# Fitting a nanobody to the strand and helices of CheY

An exposed strand edge flanked by helices poses a mixed chemical problem. Backbone groups, greasy side chains and charges lie close together, and a binder must compensate for the water it strips from them. Here that surface belongs to the chemotaxis protein CheY from Halobacterium salinarum, and the binder is a 121-residue nanobody.

Target sequence: AKQVLLVDDSEFMRNLLREILEEEFEIADEAENGVEAVEMYKEYDPDLVMMDIVMPIRDGIEATSEIKEFDAGAHIIMCTSIGQEEKMKKAVKAGADGYITKPFQKPSVMDAISDVLTA

Starting nanobody: QVQLVESGGGMVQPGGSLRLSCAASGFTFPIEIMSWVRRAPGKGPEWVSTIYVSSGSTSYADSVKGRFTISRDNAKNTLYLQMNSLKPEDTALYYCARLVRKSPVTWRLHWGQGTQVTVSS

Folding the sequences together gives this model.
Amino acid sequence: AKQVLLVDDSEFMRNLLREILEEEFEIADEAENGVEAVEMYKEYDPDLVMMDIVMPIRDGIEATSEIKEFDAGAHIIMCTSIGQEEKMKKAVKAGADGYITKPFQKPSVMDAISDVLTA
Amino acid sequence: QVQLVESGGGMVQPGGSLRLSCAASGFTFPIEIMSWVRRAPGKGPEWVSTIYVSSGSTSYADSVKGRFTISRDNAKNTLYLQMNSLKPEDTALYYCARLVRKSPVTWRLHWGQGTQVTVSS
């Protein structure tokens, strides 16, 4: 099974993503900030990262950029609240592969992941 | 099948100019944002410029303001980057990117393979 790293400072959101994804994916680990995300990416070499944008210590934009510097082929989907045009621009700046708004719906999450991983 | 193909790169001396092109094909979903991003040797991606399709508004990184101009030709489905007053610091692999809307809540970023720009005497 493909391996996914979950990155979000909200335990509720990480639990939701795990429930959506665990039937079809292996969850490598869960990070609560961008520093942990970069460290875990290097340790686990996951097939996909689900990356929240707003987090303490290091945000998702910074973490995505750092991961892409390390591994240009990384697959990263950024996650954020609805209605944030500036966040989409920031996702482009960081080099993300996809973007999805909260709250998560399983079909939409699964479609976004499939699109990124099969491209 | 979606494709983005960059061209127009090359070697140029400091102070010179280049015009990059990005031809797109195979897109069936609405495009919302088109951008240029560059990657210097040993560094992560650095955003250069963005154009928003709906409004036509543009934005630029501070490092390129006044020297680079983003534009598009919708009839040819092509994005451009005019680069003037080039500096050695502009040396990088330049990628174009397109953000498309896949659903009310999901978007996909498509990237080209890049075109090399080298500014050296």

All structures and binding outcomes here are computed, and none has been checked by experiment. Numbering runs sequentially along each chain, not by an antibody scheme. Each design makes substitutions in the incumbent, the best nanobody so far.

## Glu32→Gln and Trp107→Leu

Q: Glu32 in CDR1 grazes target Met88. Trp107 in CDR3 lies against target Met88, Tyr99 and Thr101, pairing backbones with Tyr99. What's the verdict on Glu32→Gln with Trp107→Leu?

A: Unfavorable: much weaker predicted binding, with no reliable pose. Losing the broad aromatic surface is a plausible cause, but the substitutions cannot be separated.

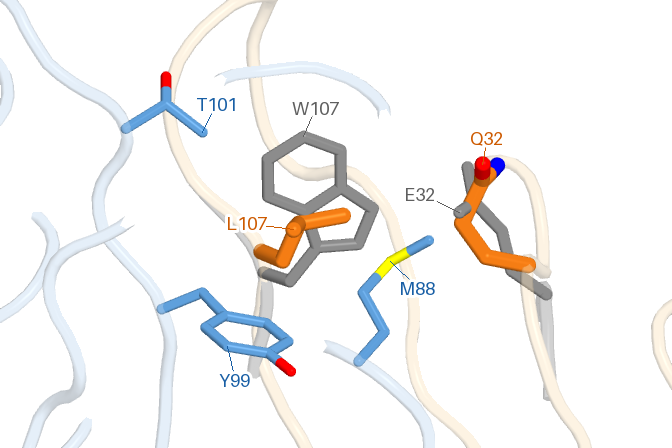
Trp107→Leu and Glu32→Gln near target Met88, Tyr99 and Thr101, with old side chains gray, new ones orange and target residues blue. Here and below, any dashes link polar atoms that lie close in one sampled model; only those that persist from model to model count as bonds in the text.

## Val105→Gly and Leu109→Ile

Q: In CDR3, Val105 pairs backbones with target Thr101. Leu109 does so with target Asp97 while also touching Val92 and Ala96. What would you expect from Val105→Gly with Leu109→Ile?

A: Expect weaker binding, likely. Both backbone pairings survive, and Ile109 adds target Ala91 and Gly98, though framework contacts shift. Glycine may make the loop floppier and costlier to hold in place.

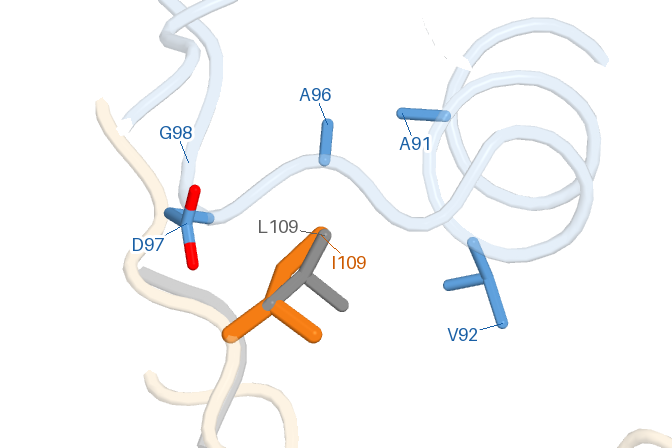
Leu109→Ile beside target Ala91, Val92, Ala96, Asp97 and Gly98.

## Lys102→Ile and Trp107→Tyr

Q: Lys102 in CDR3 forms a salt bridge with target Asp115, and Trp107 covers target Met88, Tyr99 and Thr101. Does Lys102→Ile with Trp107→Tyr at least match the incumbent?

A: No, it is predicted to fall far short, and no trustworthy complex emerges. Isoleucine cannot keep the salt bridge and tyrosine offers a smaller ring, so either could contribute.

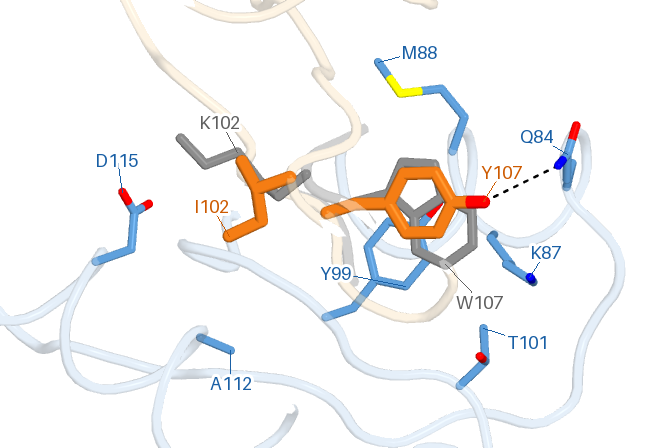
Trp107→Tyr and Lys102→Ile with target Met88, Tyr99, Thr101 and Asp115.

## Tyr52→Glu

Q: Tyr52 in CDR2 rests against Glu85 on a target helix. Would Tyr52→Glu help or hurt?

A: Hurt, badly, according to the prediction, which cannot place the nanobody with confidence. The substitution removes a ring and probably sets one negative charge against another.

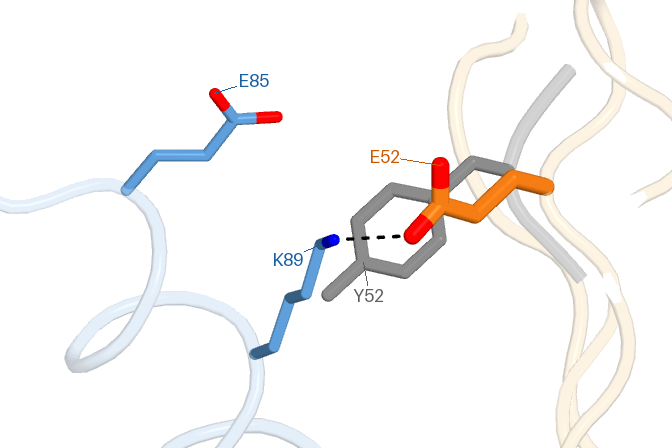
Tyr52→Glu near target Glu85 and Lys89.

## Leu99→Glu

Q: The binder's Leu99, in CDR3, touches target Met88. What's the verdict on Leu99→Glu?

A: Unfavorable: weaker predicted binding. There is no dependable pose to inspect, but a carboxylate would likely pay to shed water beside methionine and get little back.

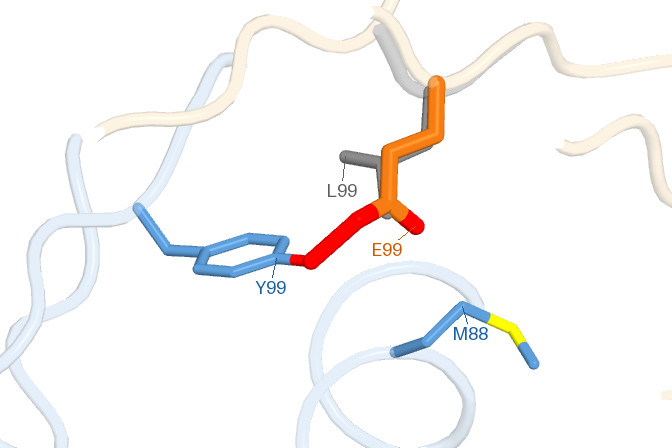
Leu99→Glu near target Met88 and Tyr99.

## Leu109→Ile

Q: Leu109 sits against target Val92, Ala96 and Asp97. What would you expect from Leu109→Ile alone?

A: Expect roughly unchanged binding, so the incumbent stays. Isoleucine keeps the backbone bond and trades target Val92 for Ala91 and Gly98, apparently an even exchange. That points to Val105→Gly as the liability in the earlier pair.

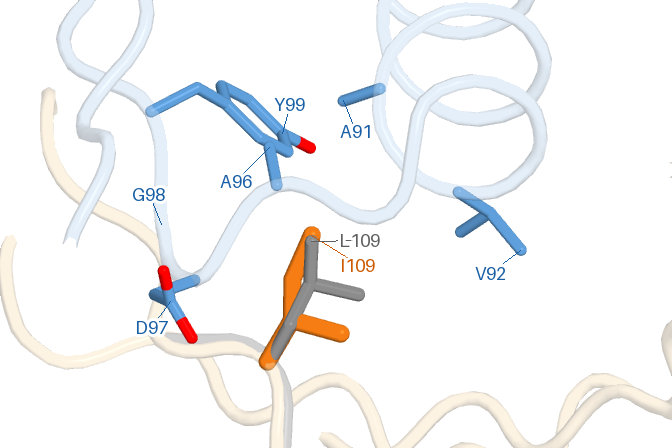
Leu109→Ile among target Ala91, Val92, Ala96, Asp97 and Gly98.

## Ser59→Tyr and Thr106→His

Q: Ser59 in CDR2 hydrogen-bonds to target Lys89, while Thr106 in CDR3 meets target Ile100, Ser108 and Ala112. Does Ser59→Tyr with Thr106→His clear the incumbent's bar?

A: No, its predicted binding falls short. Tyr59 only brushes target Lys89, and His106 touches target Ala112 and Asp115, leaving Ile100 and Ser108. The binder's Arg108 also loses its bond to the backbone of target Asp97. The lost hydrogen bonds may outweigh a new one from Tyr52 to target Glu85.

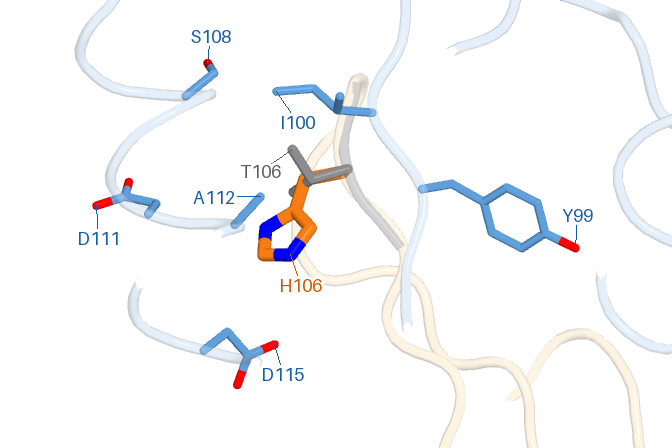
Thr106→His with target Ile100, Ser108, Ala112 and Asp115.

## Leu99→Ile and Trp107→Ile

Q: Leu99 and Trp107 both contact target Met88, and Trp107 extends over target Tyr99 and Thr101. Would Leu99→Ile with Trp107→Ile help or hurt?

A: Hurt: predicted binding drops sharply, and the pose is uncertain. Both replacements are hydrophobic, which suggests that size and shape also matter at one or both positions.

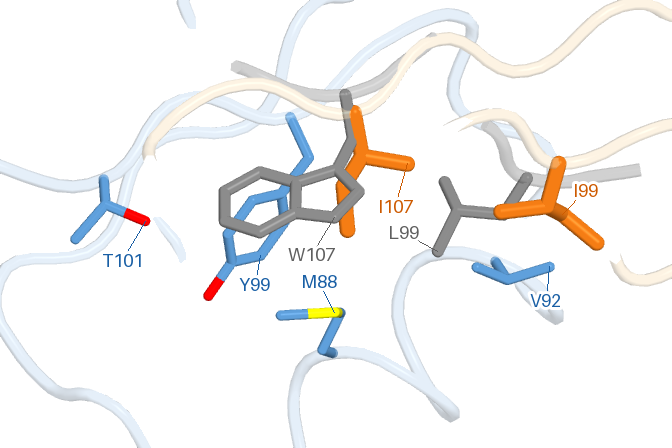
Trp107→Ile and Leu99→Ile near target Met88, Val92, Tyr99 and Thr101.

## Lys102→Asn and Leu109→Asn

Q: Lys102 pairs its charge with target Asp115, and Leu109 nestles against target Val92, Ala96 and Asp97. What's the verdict on Lys102→Asn with Leu109→Asn?

A: Unfavorable: far weaker computed binding, without a credible docked structure. The pair removes a charge and puts an amide on a largely nonpolar patch, and both may be costly.

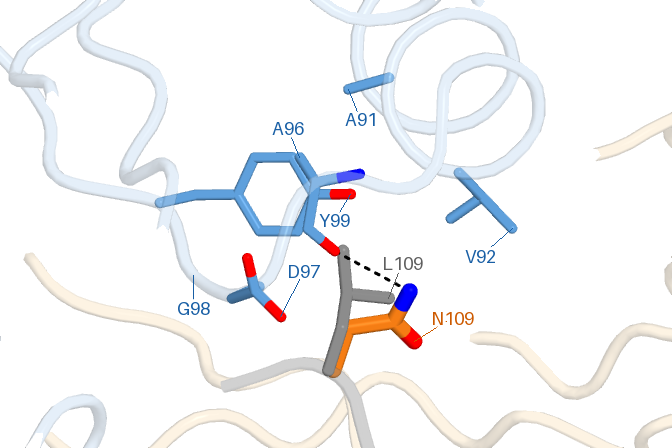
Leu109→Asn beside target Ala91, Val92, Ala96 and Asp97.

## Tyr52→Lys

Q: Tyr52 leans on target Glu85. What would you expect from Tyr52→Lys?

A: Expect much weaker binding, with no well-defined pose. Lysine could in principle pair with the glutamate, but target Lys89 is also nearby. Since both charges fare poorly here, loss of the tyrosine ring is the simpler explanation.

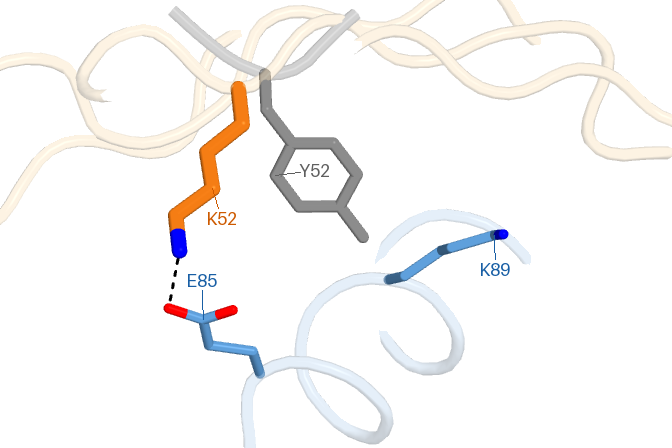
Tyr52→Lys near target Glu85 and Lys89.

## Thr106→Tyr

Q: Thr106 contacts Ile100 on the target strand and Ser108 and Ala112 on the adjoining target helix. Is Thr106→Tyr at least as good as the incumbent?

A: Yes, and it is predicted to surpass it. Tyr106 keeps target Ile100 and Ala112, gives up Ser108, and both touches and hydrogen-bonds to Asp115. A ring tipped with a hydroxyl seems to suit a nonpolar patch that ends in an acid. This design becomes the incumbent.

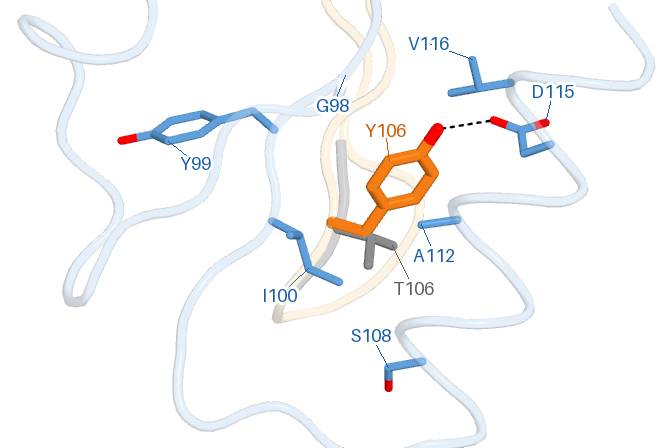
Thr106→Tyr with target Ile100, Ser108, Ala112 and Asp115.

## Ser59→Trp and Arg108→Val

Q: Ser59 now only skims target Lys89. Arg108 in CDR3 forms a salt bridge with target Asp115, touches Val116 and bonds to the Asp97 backbone. Would Ser59→Trp with Arg108→Val help or hurt?

A: Neither, really, in the prediction, and the incumbent stays. Trp59 hardly engages target Lys89, and Val108 keeps only a contact with target Asp115. Gains elsewhere, including Ile33 against target Met88, may offset the lost bonds, but the contacts don't clearly explain the tie.

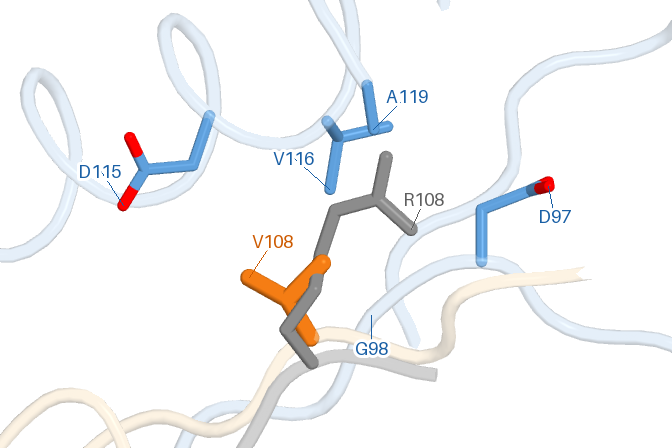
Arg108→Val near target Asp97, Asp115 and Val116.

## Val105→Gly and Trp107→Tyr

Q: Val105 and Trp107 pair backbones with target Thr101 and Tyr99, and the tryptophan also covers target Met88. What's the verdict on Val105→Gly with Trp107→Tyr?

A: Unfavorable: weaker modeled binding. Both backbone bonds persist, and Tyr107 touches target Met88 and Tyr99 but not Thr101. Glycine again accompanies a decline, consistent with a loosened loop, though the smaller ring could share the blame.

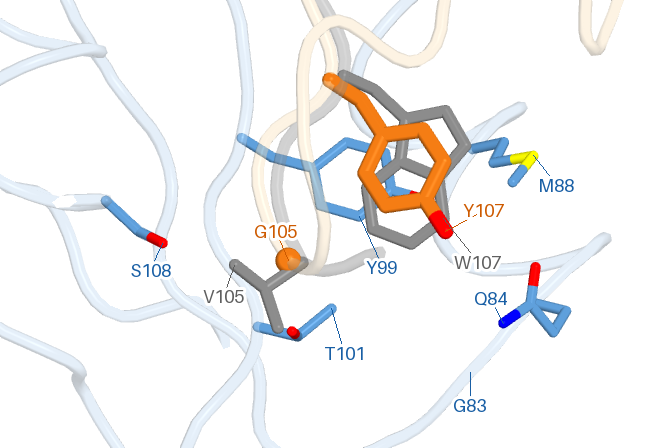
Trp107→Tyr and Val105→Gly with target Met88, Tyr99 and Thr101.

## Trp107→Tyr and Leu109→Ile

Q: Trp107 spans target Met88, Tyr99 and Thr101, while Leu109 meets target Val92, Ala96 and Asp97. What would you expect from Trp107→Tyr with Leu109→Ile?

A: Expect stronger binding, probably, and both substitutions join the incumbent. Tyr107 narrows its contacts to target Tyr99, Ile109 trades target Val92 for Ala91 and Gly98, and both keep their backbone bonds. The binder's Leu99 picks up target Val92.

Leu109→Ile alone is neutral in the starting design, and Trp107→Tyr has no solo test, so the gain may reflect joint repacking. Tyrosine's success here also casts suspicion on its earlier partners, Lys102→Ile and Val105→Gly.

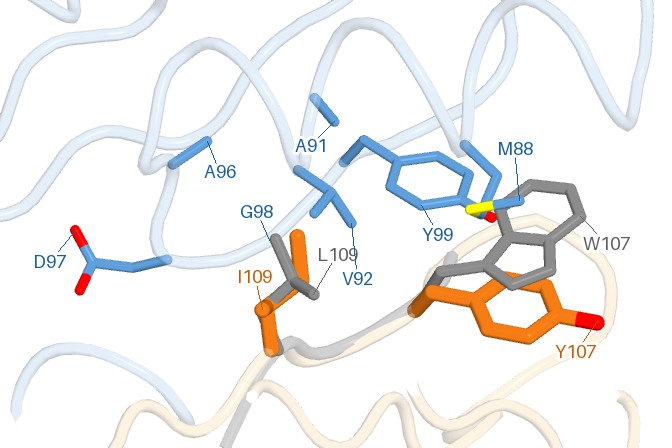
Leu109→Ile and Trp107→Tyr among target Met88, Ala91, Val92, Asp97 and Tyr99.

## Arg108→Lys and Ile109→Asn

Q: Arg108 engages target Asp97, Asp115 and Val116, and Ile109 lies on target Ala91, Ala96, Asp97 and Gly98. Does Arg108→Lys with Ile109→Asn hold level with the incumbent?

A: No, predicted binding falls far short. Lys108 keeps the salt bridge but loses the bond to target Asp97. Asn109 hydrogen-bonds to the backbones of target Ala96 and Asp97 but loses the nonpolar packing, and framework Trp111 lets go of target Val92 and Ala96. That lost packing is the likelier cause, although neither substitution is isolated.

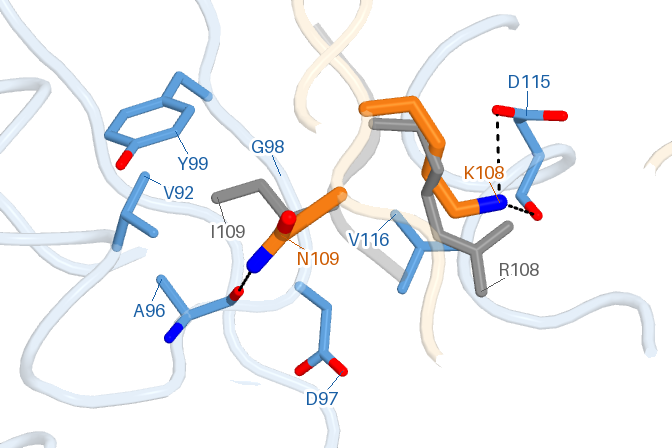
Ile109→Asn and Arg108→Lys near target Val92, Ala96, Asp97, Asp115 and Val116.

## Leu99→Ile and Tyr106→Glu

Q: Leu99 touches target Met88 and Val92, while Tyr106 rests on target Ala112 and hydrogen-bonds to Asp115. Would Leu99→Ile with Tyr106→Glu help or hurt?

A: Hurt, by a wide computed margin. Ile99 keeps both contacts and adds target Tyr99. Glu106 still packs and bonds to the backbone of target Ala112, but its charge sits close to target Asp111 and Asp115. Repulsion is the most plausible reason.

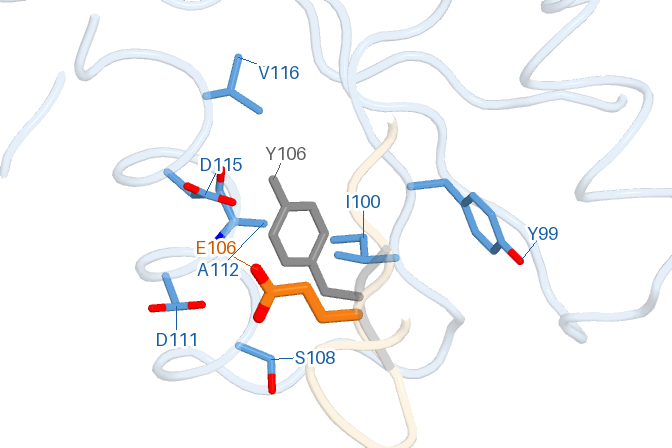
Tyr106→Glu with target Ile100, Asp111, Ala112 and Asp115.

## Ser35→Ile

Q: Ser35 in CDR1 makes only glancing contact with target Met88 and Val92. What's the verdict on Ser35→Ile?

A: Unfavorable: weaker predicted binding, even though Ile35 now presses against both. Ile109 loses target Ala91, and Arg108 loses its bond to the backbone of target Asp115. The added bulk may nudge CDR3 out of its seat.

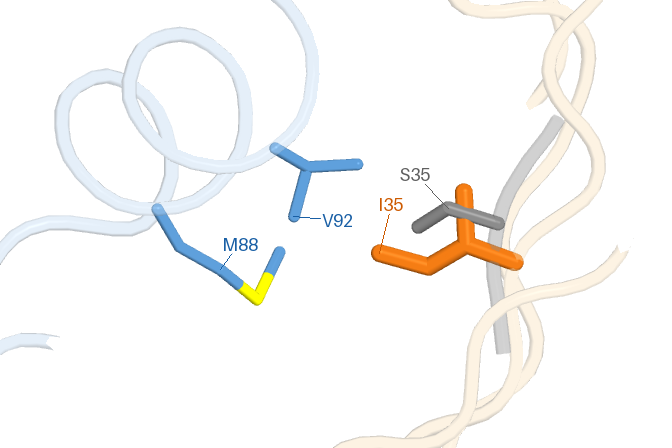
Ser35→Ile beside target Met88 and Val92.

## Glu32→Ile

Q: Glu32 has no consistent contact with the target in the incumbent. What would you expect from Glu32→Ile?

A: Expect stronger binding, probably, and the substitution is kept. Ile32 itself only grazes target Met88. Elsewhere, Tyr107 gains target Met88, Tyr52 regains target Glu85 and framework Trp47 regains target Lys93, while a few other contacts lapse. Removing a charge near the methionine may help neighboring residues settle, but direct contact explains little.

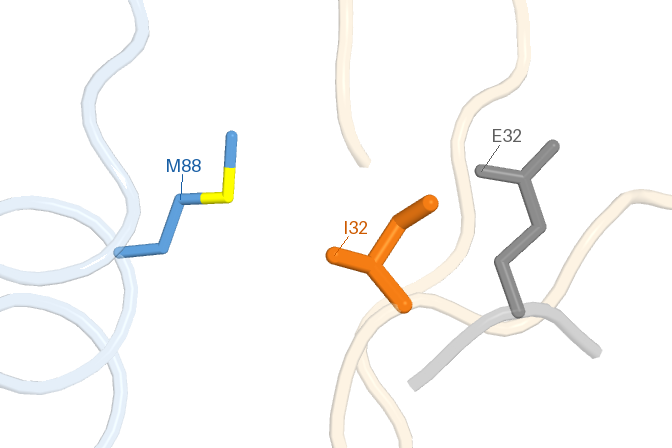
Glu32→Ile near target Met88.

## What CheY wants from a binder

The best design overall carries Glu32→Ile, Thr106→Tyr, Trp107→Tyr and Leu109→Ile. Its interface is modeled with confidence, and it is predicted to bind far better than the start.

Final nanobody: QVQLVESGGGMVQPGGSLRLSCAASGFTFPIIIMSWVRRAPGKGPEWVSTIYVSSGSTSYADSVKGRFTISRDNAKNTLYLQMNSLKPEDTALYYCARLVRKSPVYYRIHWGQGTQVTVSS

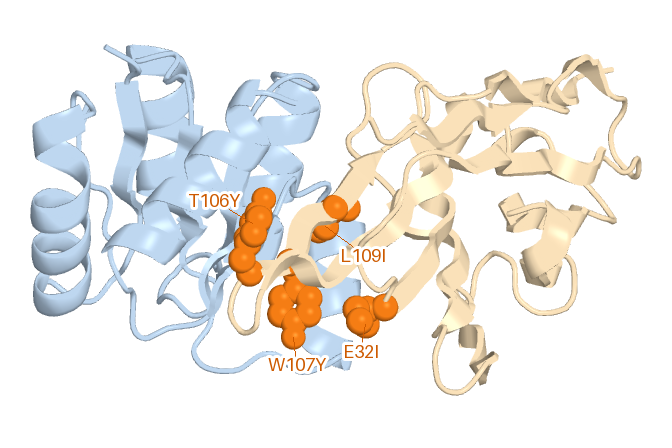
The final complex, with CheY pale blue, the nanobody pale orange and side chains that differ from the start as orange spheres.

The predictions favor a CDR3 that runs along the target strand, with binder positions 105, 107 and 109 pairing backbones with target Thr101, Tyr99 and Asp97. They prefer valine to glycine at 105, an aromatic ring at 107 and a branched hydrophobe at 109, though this evidence comes mostly from paired substitutions.

Facing target Asp115, they favor tyrosine at 106 and appear to favor lysine at 102. The binder's Arg108 seems more negotiable despite its many contacts. Around target Met88 and Val92, they favor leucine at 99, isoleucine at 32 and a small residue at 35. Tyr52 is best kept against target Glu85, while framework Arg39, Trp47 and Trp111 complete the modeled interface and are never varied.

The predictions argue against either charge at binder position 52, acids at 99 or 106, asparagine at 109 and extra bulk at 35. They reward side chains that match the local shape and charge, and a new contact alone is no guarantee of a gain.